# Swaps in a nanobody against an HMA domain protein

The starting design was a 120-residue nanobody that sat with its CDR2 and CDR3 loops across the helices of its target, an HMA domain-containing protein from Candidatus Lambdaproteobacteria. All structures and outcomes here came from prediction rather than measurement, and real binding may differ.

Target sequence, possibly one domain of the protein: MKNATLKVEKMKCGGCTSKVEGIAKEFGLAEAKASFETGLLELGFEGDPDLNQLAQKITQAGYPAQLG

Starting nanobody: EVQLVESGGGLVQPGGSLRLSCTTSTSFSRIAIMGWYRQAPGKQRELVASITKMGYTRYADSMKGRFTISRDNARNTVFLEMNNLTTEDTAVYYCNAFVVVRPGRGEDYWGQGTQVTVSS

The predicted pose of the binder on its target:
Amino acid sequence: MKNATLKVEKMKCGGCTSKVEGIAKEFGLAEAKASFETGLLELGFEGDPDLNQLAQKITQAGYPAQLG
Amino acid sequence: EVQLVESGGGLVQPGGSLRLSCTTSTSFSRIAIMGWYRQAPGKQRELVASITKMGYTRYADSMKGRFTISRDNARNTVFLEMNNLTTEDTAVYYCNAFVVVRPGRGEDYWGQGTQVTVSS
């Protein structure tokens, strides 16, 4: 299991974290856990997913994201 | 390989309403995010509304309360209900789908656009 972390802004509540986690899971990652308290999205995956593309889609959903 | 066909654009008076439709050639099970974008002449393409596979929606601030995005999974169709239109809403509206082609990789597909003109 490989891991990575994104820094994600503007998450203010559990609804925001659910949206962000859902995008990551629909993108095909095995694990995604977001915290609005830390501003971090922790990811678990196999293979070599395009995390820059994921960050772009999370940003487009309203939550500026970057590889951290 | 994925085709998006928009319809429902046209000419409408200020205060009027339109419903845009976008039919996709692929099952919604492969689509992580669908959305509507618009581009007025001389301006950058901007998000209007999006909806995720799980049903989470987002609206640009200027469209809040006037526009509603929805989907009909049985017909592979996403809709944009536009109410209380103003001349500032005049633009070409594009349907977008972000399709996951394999785990960890997606592709954006765009329709050809449908013109919405708000004029008295």
């Amino acid at each position: 299991m490989k891991n990575a972390t994104l820094k994600v802004e503007k998450m203010k509540c559990g609804g925001c974290t659910s949206k962000v986690e859902g995008i990551a899971k629909e993108f095909g990652l095995a694990e995604a856990k977001a915290s609005f308290e830390t501003g971090l999205l922790e990811l678990g995956f196999e293979g070599d997913p395009d995390l820059n593309q994921l960050a772009q889609k999370i940003t487009q959903a309203g939550y500026p994201a970057q590889l951290g | 390989e994925v085709q998006l066909v928009e319809s429902g654009g046209g000419l409408v008076q200020p205060g009027g309403s339109l419903r845009l439709s976008c039919t996709t050639s692929t099952s919604f099970s492969r689509i992580a995010i669908m959305g509507w974008y618009r581009q007025a002449p001389g301006k950058q393409r901007e998000l209007v509304a999006s909806i995720t596979k799980m049903g989470y929606t987002r609206y640009a601030d200027s469209m809040k309360g006037r526009f509603t995005i929805s989907r009909d999974n049985a017909r592979n169709t996403v809709f944009l209900e536009m109410n209380n239109l103003t001349t500032e809403d005049t633009a070409v509206y594009y349907c977008n789908a972000f399709v996951v082609v394999r785990p960890g990789r997606g592709e954006d597909y765009w329709g050809q656009g449908t013109q919405v003109t708000v004029s008295s």

Residues are numbered sequentially along each chain, not by an antibody scheme. In CDR2, Lys53 formed a salt bridge with the target's Glu26, Tyr56 rested on its Ser18 and Lys19, and Arg58 reached its Gln60 to Gly62. In CDR3, Phe98 and Val100 covered the target's Phe27, Gly104 and Gly106 made backbone hydrogen bonds, and Asp108 paired with the target's Lys57, which Ile33 of CDR1 also touched. Each step swapped nanobody residues in the running best, initially this design.

## Step 1: R58W, F98Y and G104N

For the R58W, F98Y and G104N variant, predicted affinity fell sharply. Arg58 had hydrogen-bonded to the target's Gln60 backbone, Phe98 had lain against its Phe27, Gln53 and Lys57, and Gly104 had bonded backbone to backbone with its Phe27 and Asp50. The variant could not be placed reliably, so no single swap could be blamed, and all were dropped.

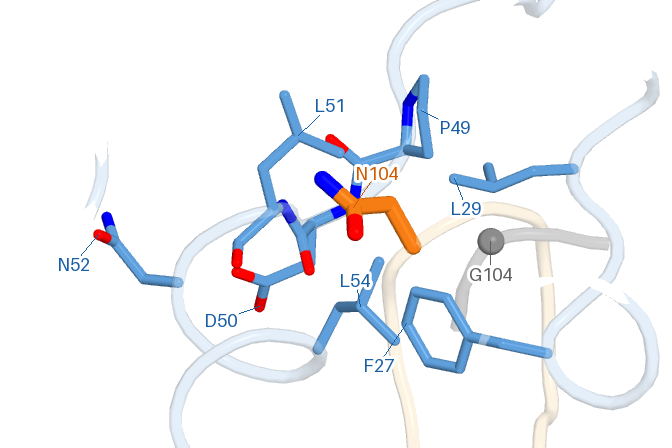
G104N overlaid on the earlier pose near the target's Phe27, Pro49 and Asp50, with the old side chain gray, the new one orange and target residues blue. In every panel, a dashed line is a polar contact in that particular model; the text follows the consensus of the predictions, so the two can differ.

## Step 2: G104A and G106I

Following G104A and G106I, the target was predicted to be bound far more weakly than by the running best. Both CDR3 glycines had bonded through their backbones, Gly106 to the target's Gln53, and without them no dependable pose emerged. Glycine permits close approaches and unusual backbone angles, which this loop may have needed. The glycines stayed.

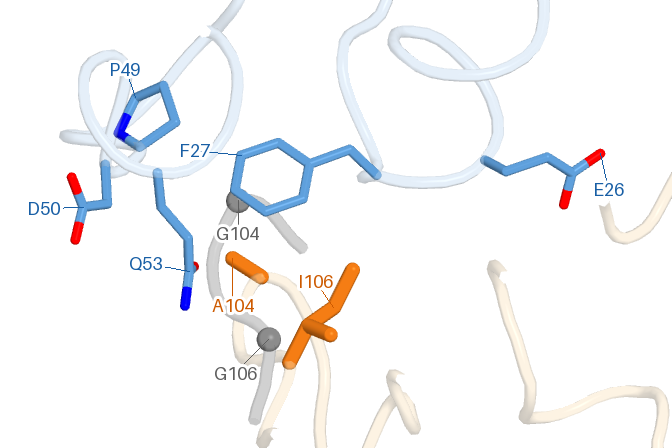
G104A and G106I overlaid on the earlier pose, near the target's Phe27, Asp50 and Gln53.

## Step 3: R58T

It seemed from the prediction that R58T left affinity much higher. Arg58 had bonded to the target's Gln60 backbone and leaned on its Ala61 and Gly62, whereas Thr58 bonded to the backbone of Ala61 and nestled against that residue. The contacts alone did not explain so large a gain, though a long, positive side chain may have been ill suited to a spot near the target's Lys19. This variant became the running best.

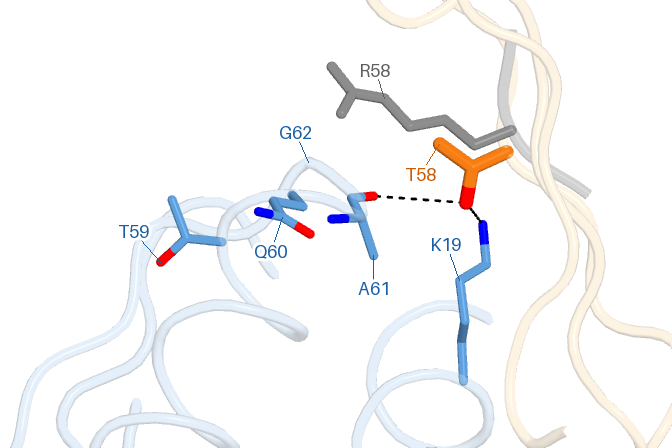
R58T beside the target's Gln60, Ala61 and Gly62.

## Step 4: S50M, Y56F and T58Y

The computed binding verdict on S50M, Y56F and T58Y was an improvement. Ser50 had made no lasting contact, but Met50 reached the target's Gln60 and Ala61. Phe56 kept the contacts with the target's Ser18 and Lys19 and added its Gly22. Tyr58 moved the hydrogen bond to the target's Lys19 backbone and spread over its Lys19, Ile23, Ala61 and Tyr63.

New hydrogen bonds also joined the nanobody's Tyr37 to the target's Gln60, and its Lys53 and Met54 backbones to the target's Glu26. Fuller coverage of nonpolar surface probably helped, though the credit could not be divided. All three swaps were carried forward.

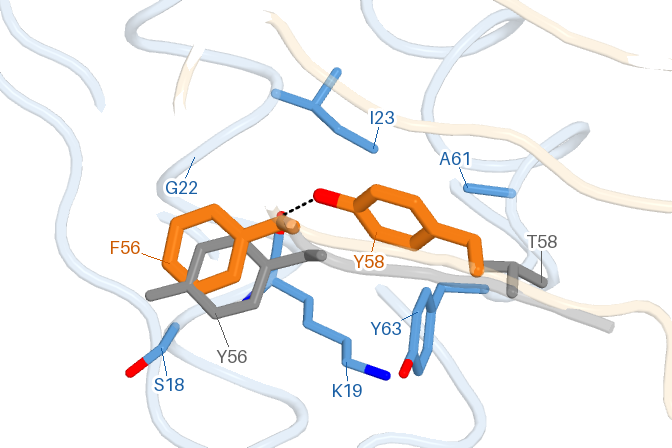
T58Y and Y56F against the target's Ser18, Lys19, Gly22, Ile23, Ala61 and Tyr63.

## Step 5: M54G, G104Y and D108E

With M54G, G104Y and D108E, modelled affinity declined steeply. Gly54 kept the backbone bond to the target's Glu26 but no longer packed against it. Tyr104 touched the target's Leu29 and Pro49 and still bonded to its Asp50, but lost the bond to its Phe27. Glu108 preserved the salt bridge. Nearby, the nanobody's Pro103 left the target's Gly28, suggesting that the bulky tyrosine had shifted the loop. None was kept.

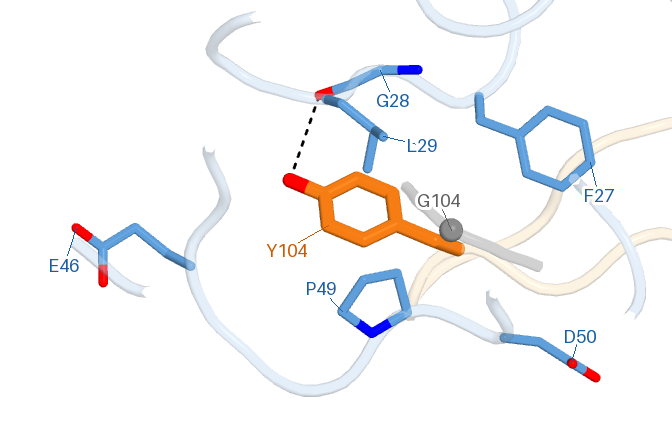
G104Y among the target's Phe27, Leu29, Pro49 and Asp50.

## Step 6: G106F

After G106F, the target was expected to be held much less well than by the running best. Gly106 had hydrogen-bonded through its backbone to the target's Gln53, and with phenylalanine there the binding pose became uncertain. As with isoleucine in step 2, a large side chain probably did not fit this stretch of CDR3. The swap was discarded.

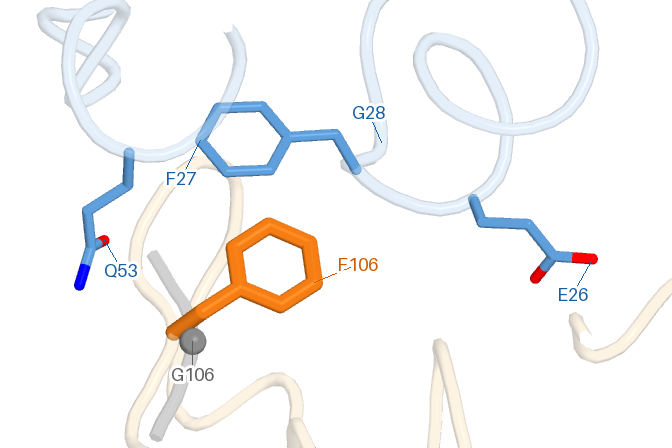
G106F near the target's Glu26, Phe27, Gly28 and Gln53.

## Step 7: K53H, M54A and F98H

K53H, M54A and F98H appeared to leave predicted affinity far lower. His53 only grazed the target's Glu26, which Lys53 had both bonded to and lain against, and Ala54 retained just the backbone bond. His98 met the same target residues as Phe98, but with a smaller, more polar ring. Thinner coverage of the target's Glu26, its Phe27 or both may have been responsible, and the running best stood.

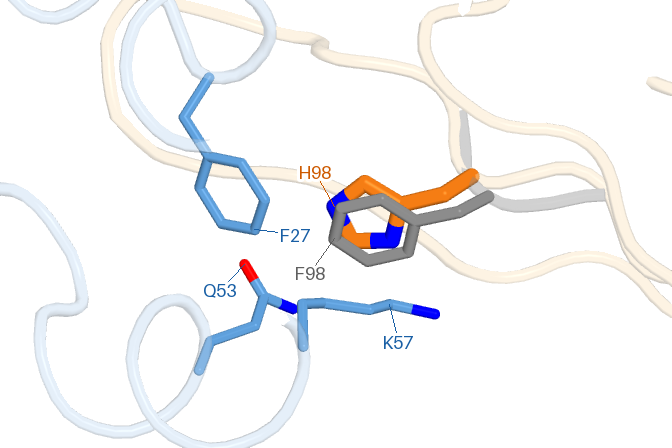
F98H against the target's Phe27, Gln53 and Lys57.

## Step 8: P103Y and D108K

For P103Y with D108K, the predicted verdict was much worse binding. Pro103 had rested on the target's Gly28 and Asp108 had paired with its Lys57, but the variant found no convincing pose. Lysine facing lysine would be expected to repel, and losing proline could have loosened the loop. The two effects were not separated, and neither swap was retained.

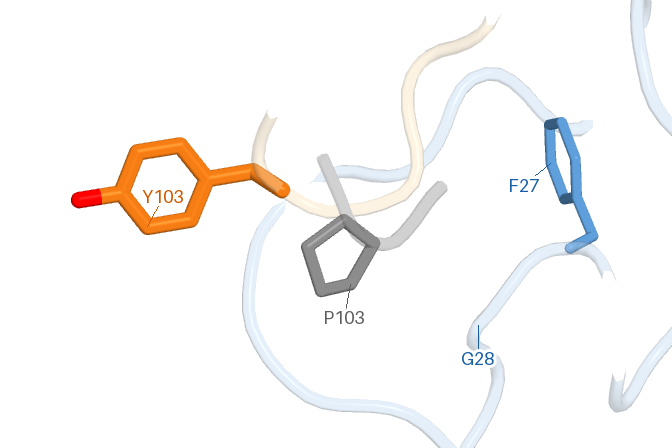
P103Y overlaid on the earlier pose, beside the target's Phe27 and Gly28.

## Step 9: T52P and Y58T

In the T52P and Y58T variant, computed affinity dropped heavily. Pro52 gave up the contact that Thr52 had made with the target's Glu26, and the neighboring Lys53 lost its backbone bond there. Thr58 merely brushed the target's Lys19 and Ala61, where tyrosine had covered a broad patch. Threonine had served well in step 3, so the loss may have reflected its changed surroundings or a proline-distorted CDR2. Both swaps were dropped.

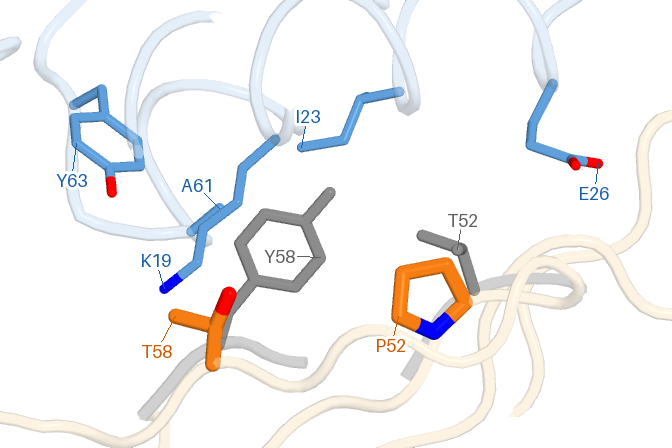
Y58T and T52P near the target's Lys19, Ile23, Glu26, Ala61 and Tyr63.

## Step 10: M34V

Following M34V, the target was predicted to be bound about as well as by the running best. Neither methionine nor valine at this CDR1 position touched the target consistently, which probably explained the indifference. Met34 was retained.

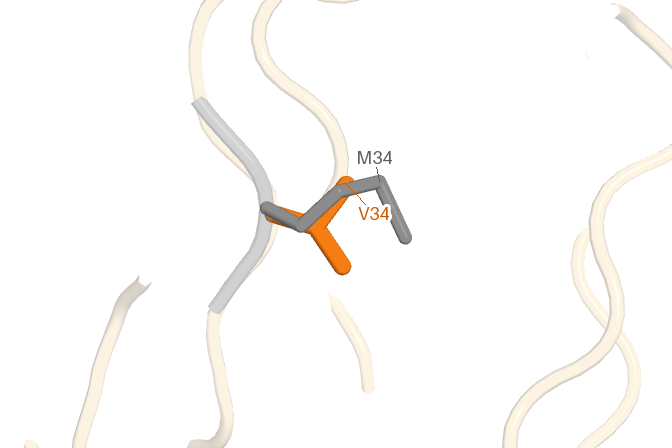
M34V, with no target residue close enough to be drawn.

## Step 11: Y58F, V99L and G104D

It seemed that Y58F, V99L and G104D left modelled affinity much lower. Phe58 covered the same patch as tyrosine but, lacking the hydroxyl, lost the bond to the target's Lys19 backbone. Position 99 stayed out of contact. Asp104 lost the backbone bond to the target's Phe27 and kept the one to its Asp50, placing like charges close together. Either lost bond or that repulsion could have mattered, and the swaps were set aside.

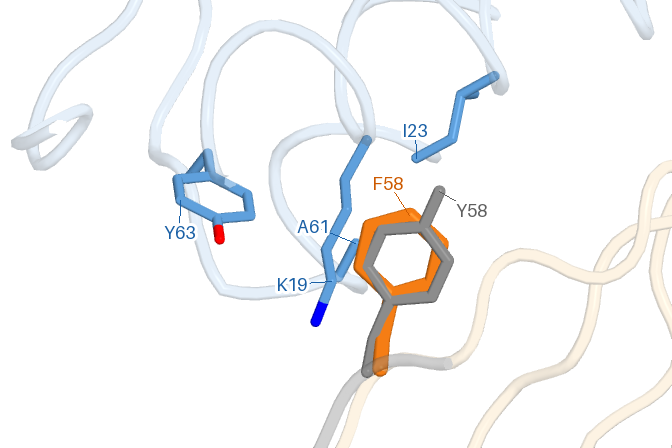
Y58F against the target's Lys19, Ile23, Ala61 and Tyr63.

## Step 12: Y58D and F98E

The computed verdict on Y58D and F98E was far weaker binding. Acids replaced the rings that had covered the target's Ile23 and Phe27, and no trustworthy pose remained. Burying charge against such nonpolar surfaces was probably too costly, despite the target's nearby lysines. Both rings stayed.

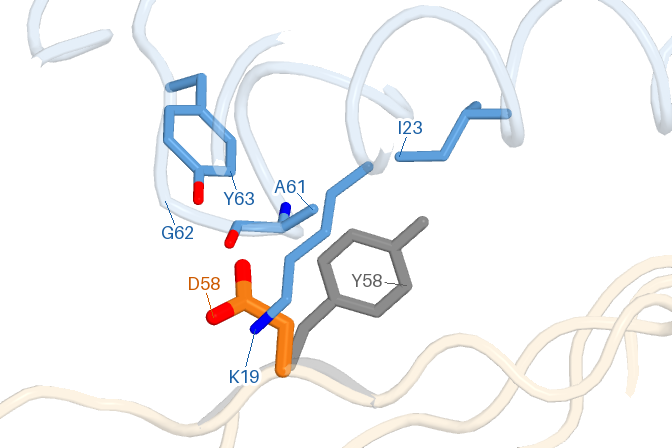
Y58D overlaid on the earlier pose, near the target's Lys19, Ile23, Ala61 and Tyr63.

## Step 13: M54N and D108Q

For the M54N and D108Q variant, predicted affinity declined. Asn54 held the backbone bond to the target's Glu26 without methionine's packing, while Gln108 reduced the salt bridge with the target's Lys57 to a hydrogen bond. Either change could have weakened the interface, and neither was adopted.

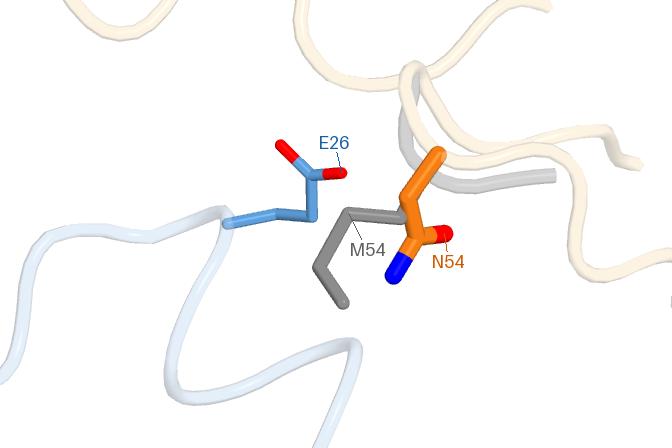
M54N beside the target's Glu26.

## Step 14: F28L and V100L

After F28L and V100L, the target was expected to be bound better than by the running best. Position 28 in CDR1 made no stable contact before or after. Leu100 lay on the target's Phe27 as valine had, and the nanobody's Arg105 gained a salt bridge with the target's Asp50. The longer leucine may have seated CDR3 more favorably, although an indirect effect of F28L was not excluded. The pair entered the running best.

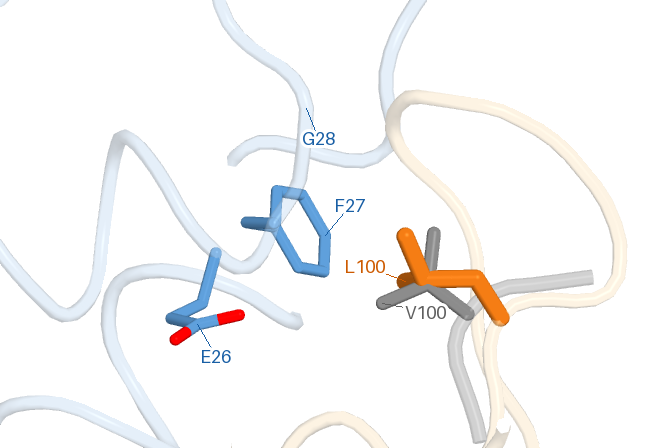
V100L next to the target's Glu26, Phe27 and Gly28.

## Step 15: D108Q

On its own, D108Q appeared to leave computed affinity lower. Gln108 scarcely reached the target's Lys57, with which aspartate had formed a salt bridge. The nanobody's Arg105 also lost its bridge, Met50 left the target's Gln60, and Lys53 lost its backbone bond. The negative charge therefore seemed to steady the wider interface, consistent with step 13. Asp108 was kept.

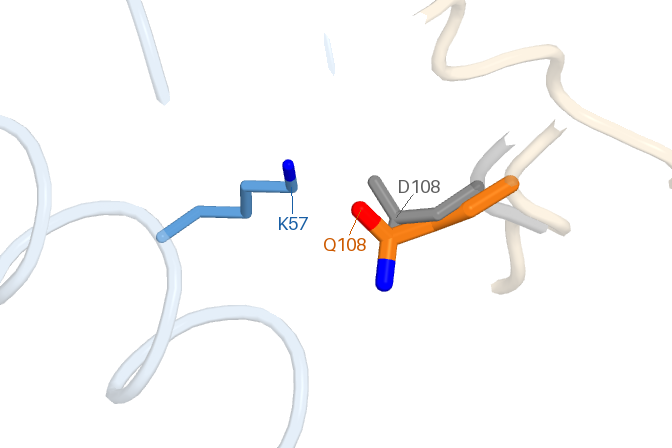
D108Q facing the target's Lys57.

## Step 16: F98I

The predicted verdict on F98I was much poorer binding. Phe98 had spanned the target's Phe27, Gln53 and Lys57, whereas Ile98 reached only Lys57. New contacts from the framework's Tyr37 and Leu47 did not compensate. Hydrophobicity alone was apparently insufficient at a site that suited a broad, nonpolar ring, and the swap was rejected.

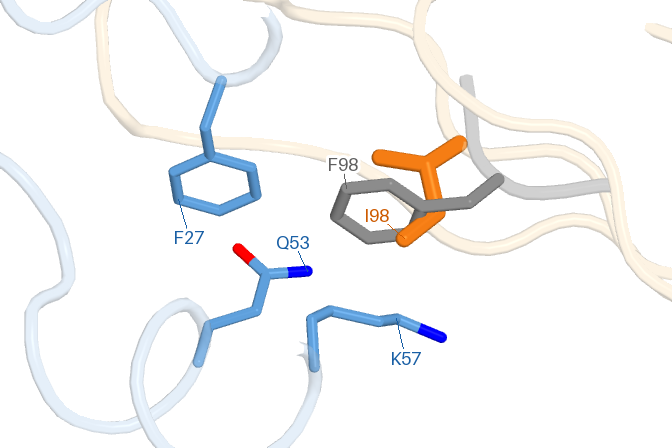
F98I near the target's Phe27, Gln53 and Lys57.

## Step 17: G104P

With G104P, modelled affinity went down. Pro104 touched the target's Pro49 but forfeited glycine's backbone bonds to its Phe27 and Asp50. Proline has no amide hydrogen to donate and restricts backbone angles, which probably accounted for the loss. Gly104 remained.

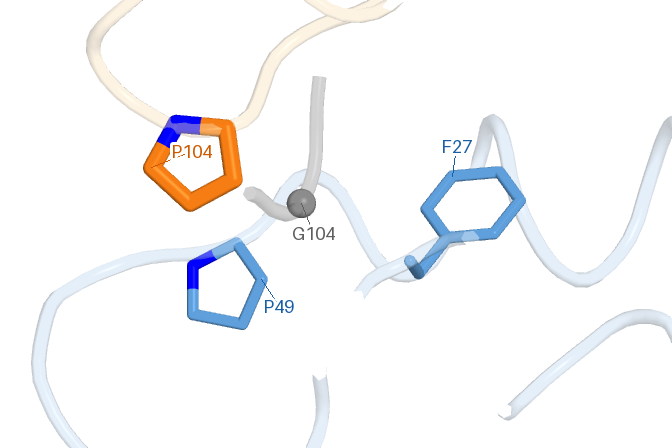
G104P beside the target's Phe27 and Pro49.

## The resulting design

The overall best came from step 14 and differed from the start by F28L, S50M, Y56F, R58Y and V100L. It was predicted to bind far better than the starting design, with a confidently modelled interface.

Final nanobody: EVQLVESGGGLVQPGGSLRLSCTTSTSLSRIAIMGWYRQAPGKQRELVAMITKMGFTYYADSMKGRFTISRDNARNTVFLEMNNLTTEDTAVYYCNAFVLVRPGRGEDYWGQGTQVTVSS

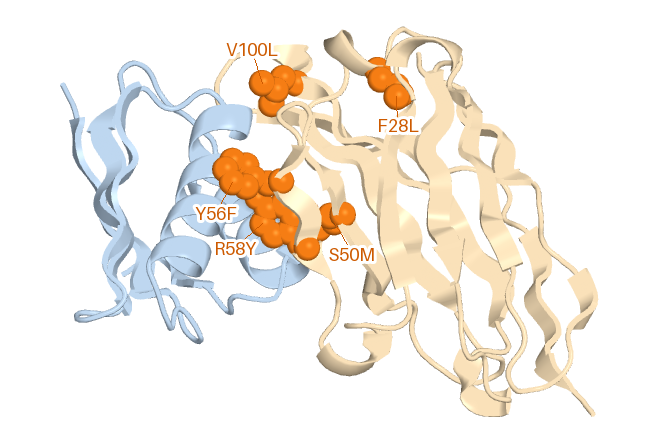
The whole final complex, with the target pale blue, the nanobody pale orange and side chains that differ from the start as orange spheres.

## What this target wants from a binder

In CDR3, the predictions favored phenylalanine at 98 and leucine at 100 over the target's Phe27, with Asp108 opposite its Lys57 and Arg105 opposite its Asp50. They also favored glycines at 104 and 106, whose backbones bonded directly to the target.

In CDR2, they favored Tyr58, with its ring over the target's Ile23 and Ala61 and a hydrogen bond to its Lys19 backbone, flanked by nonpolar Met50 and Phe56. Thr52, Lys53 and Met54 together covered the target's Glu26. Support for these CDR2 choices came from grouped swaps, so their individual worth was less certain.

The clearest things to avoid, according to the predictions, were arginine at 58, isoleucine in place of the ring at 98, proline at 104, bulk at 106 and loss of the negative charge at 108. Every other replacement of Gly104, and acids at 58 and 98, also fared badly, though only in combination with other swaps.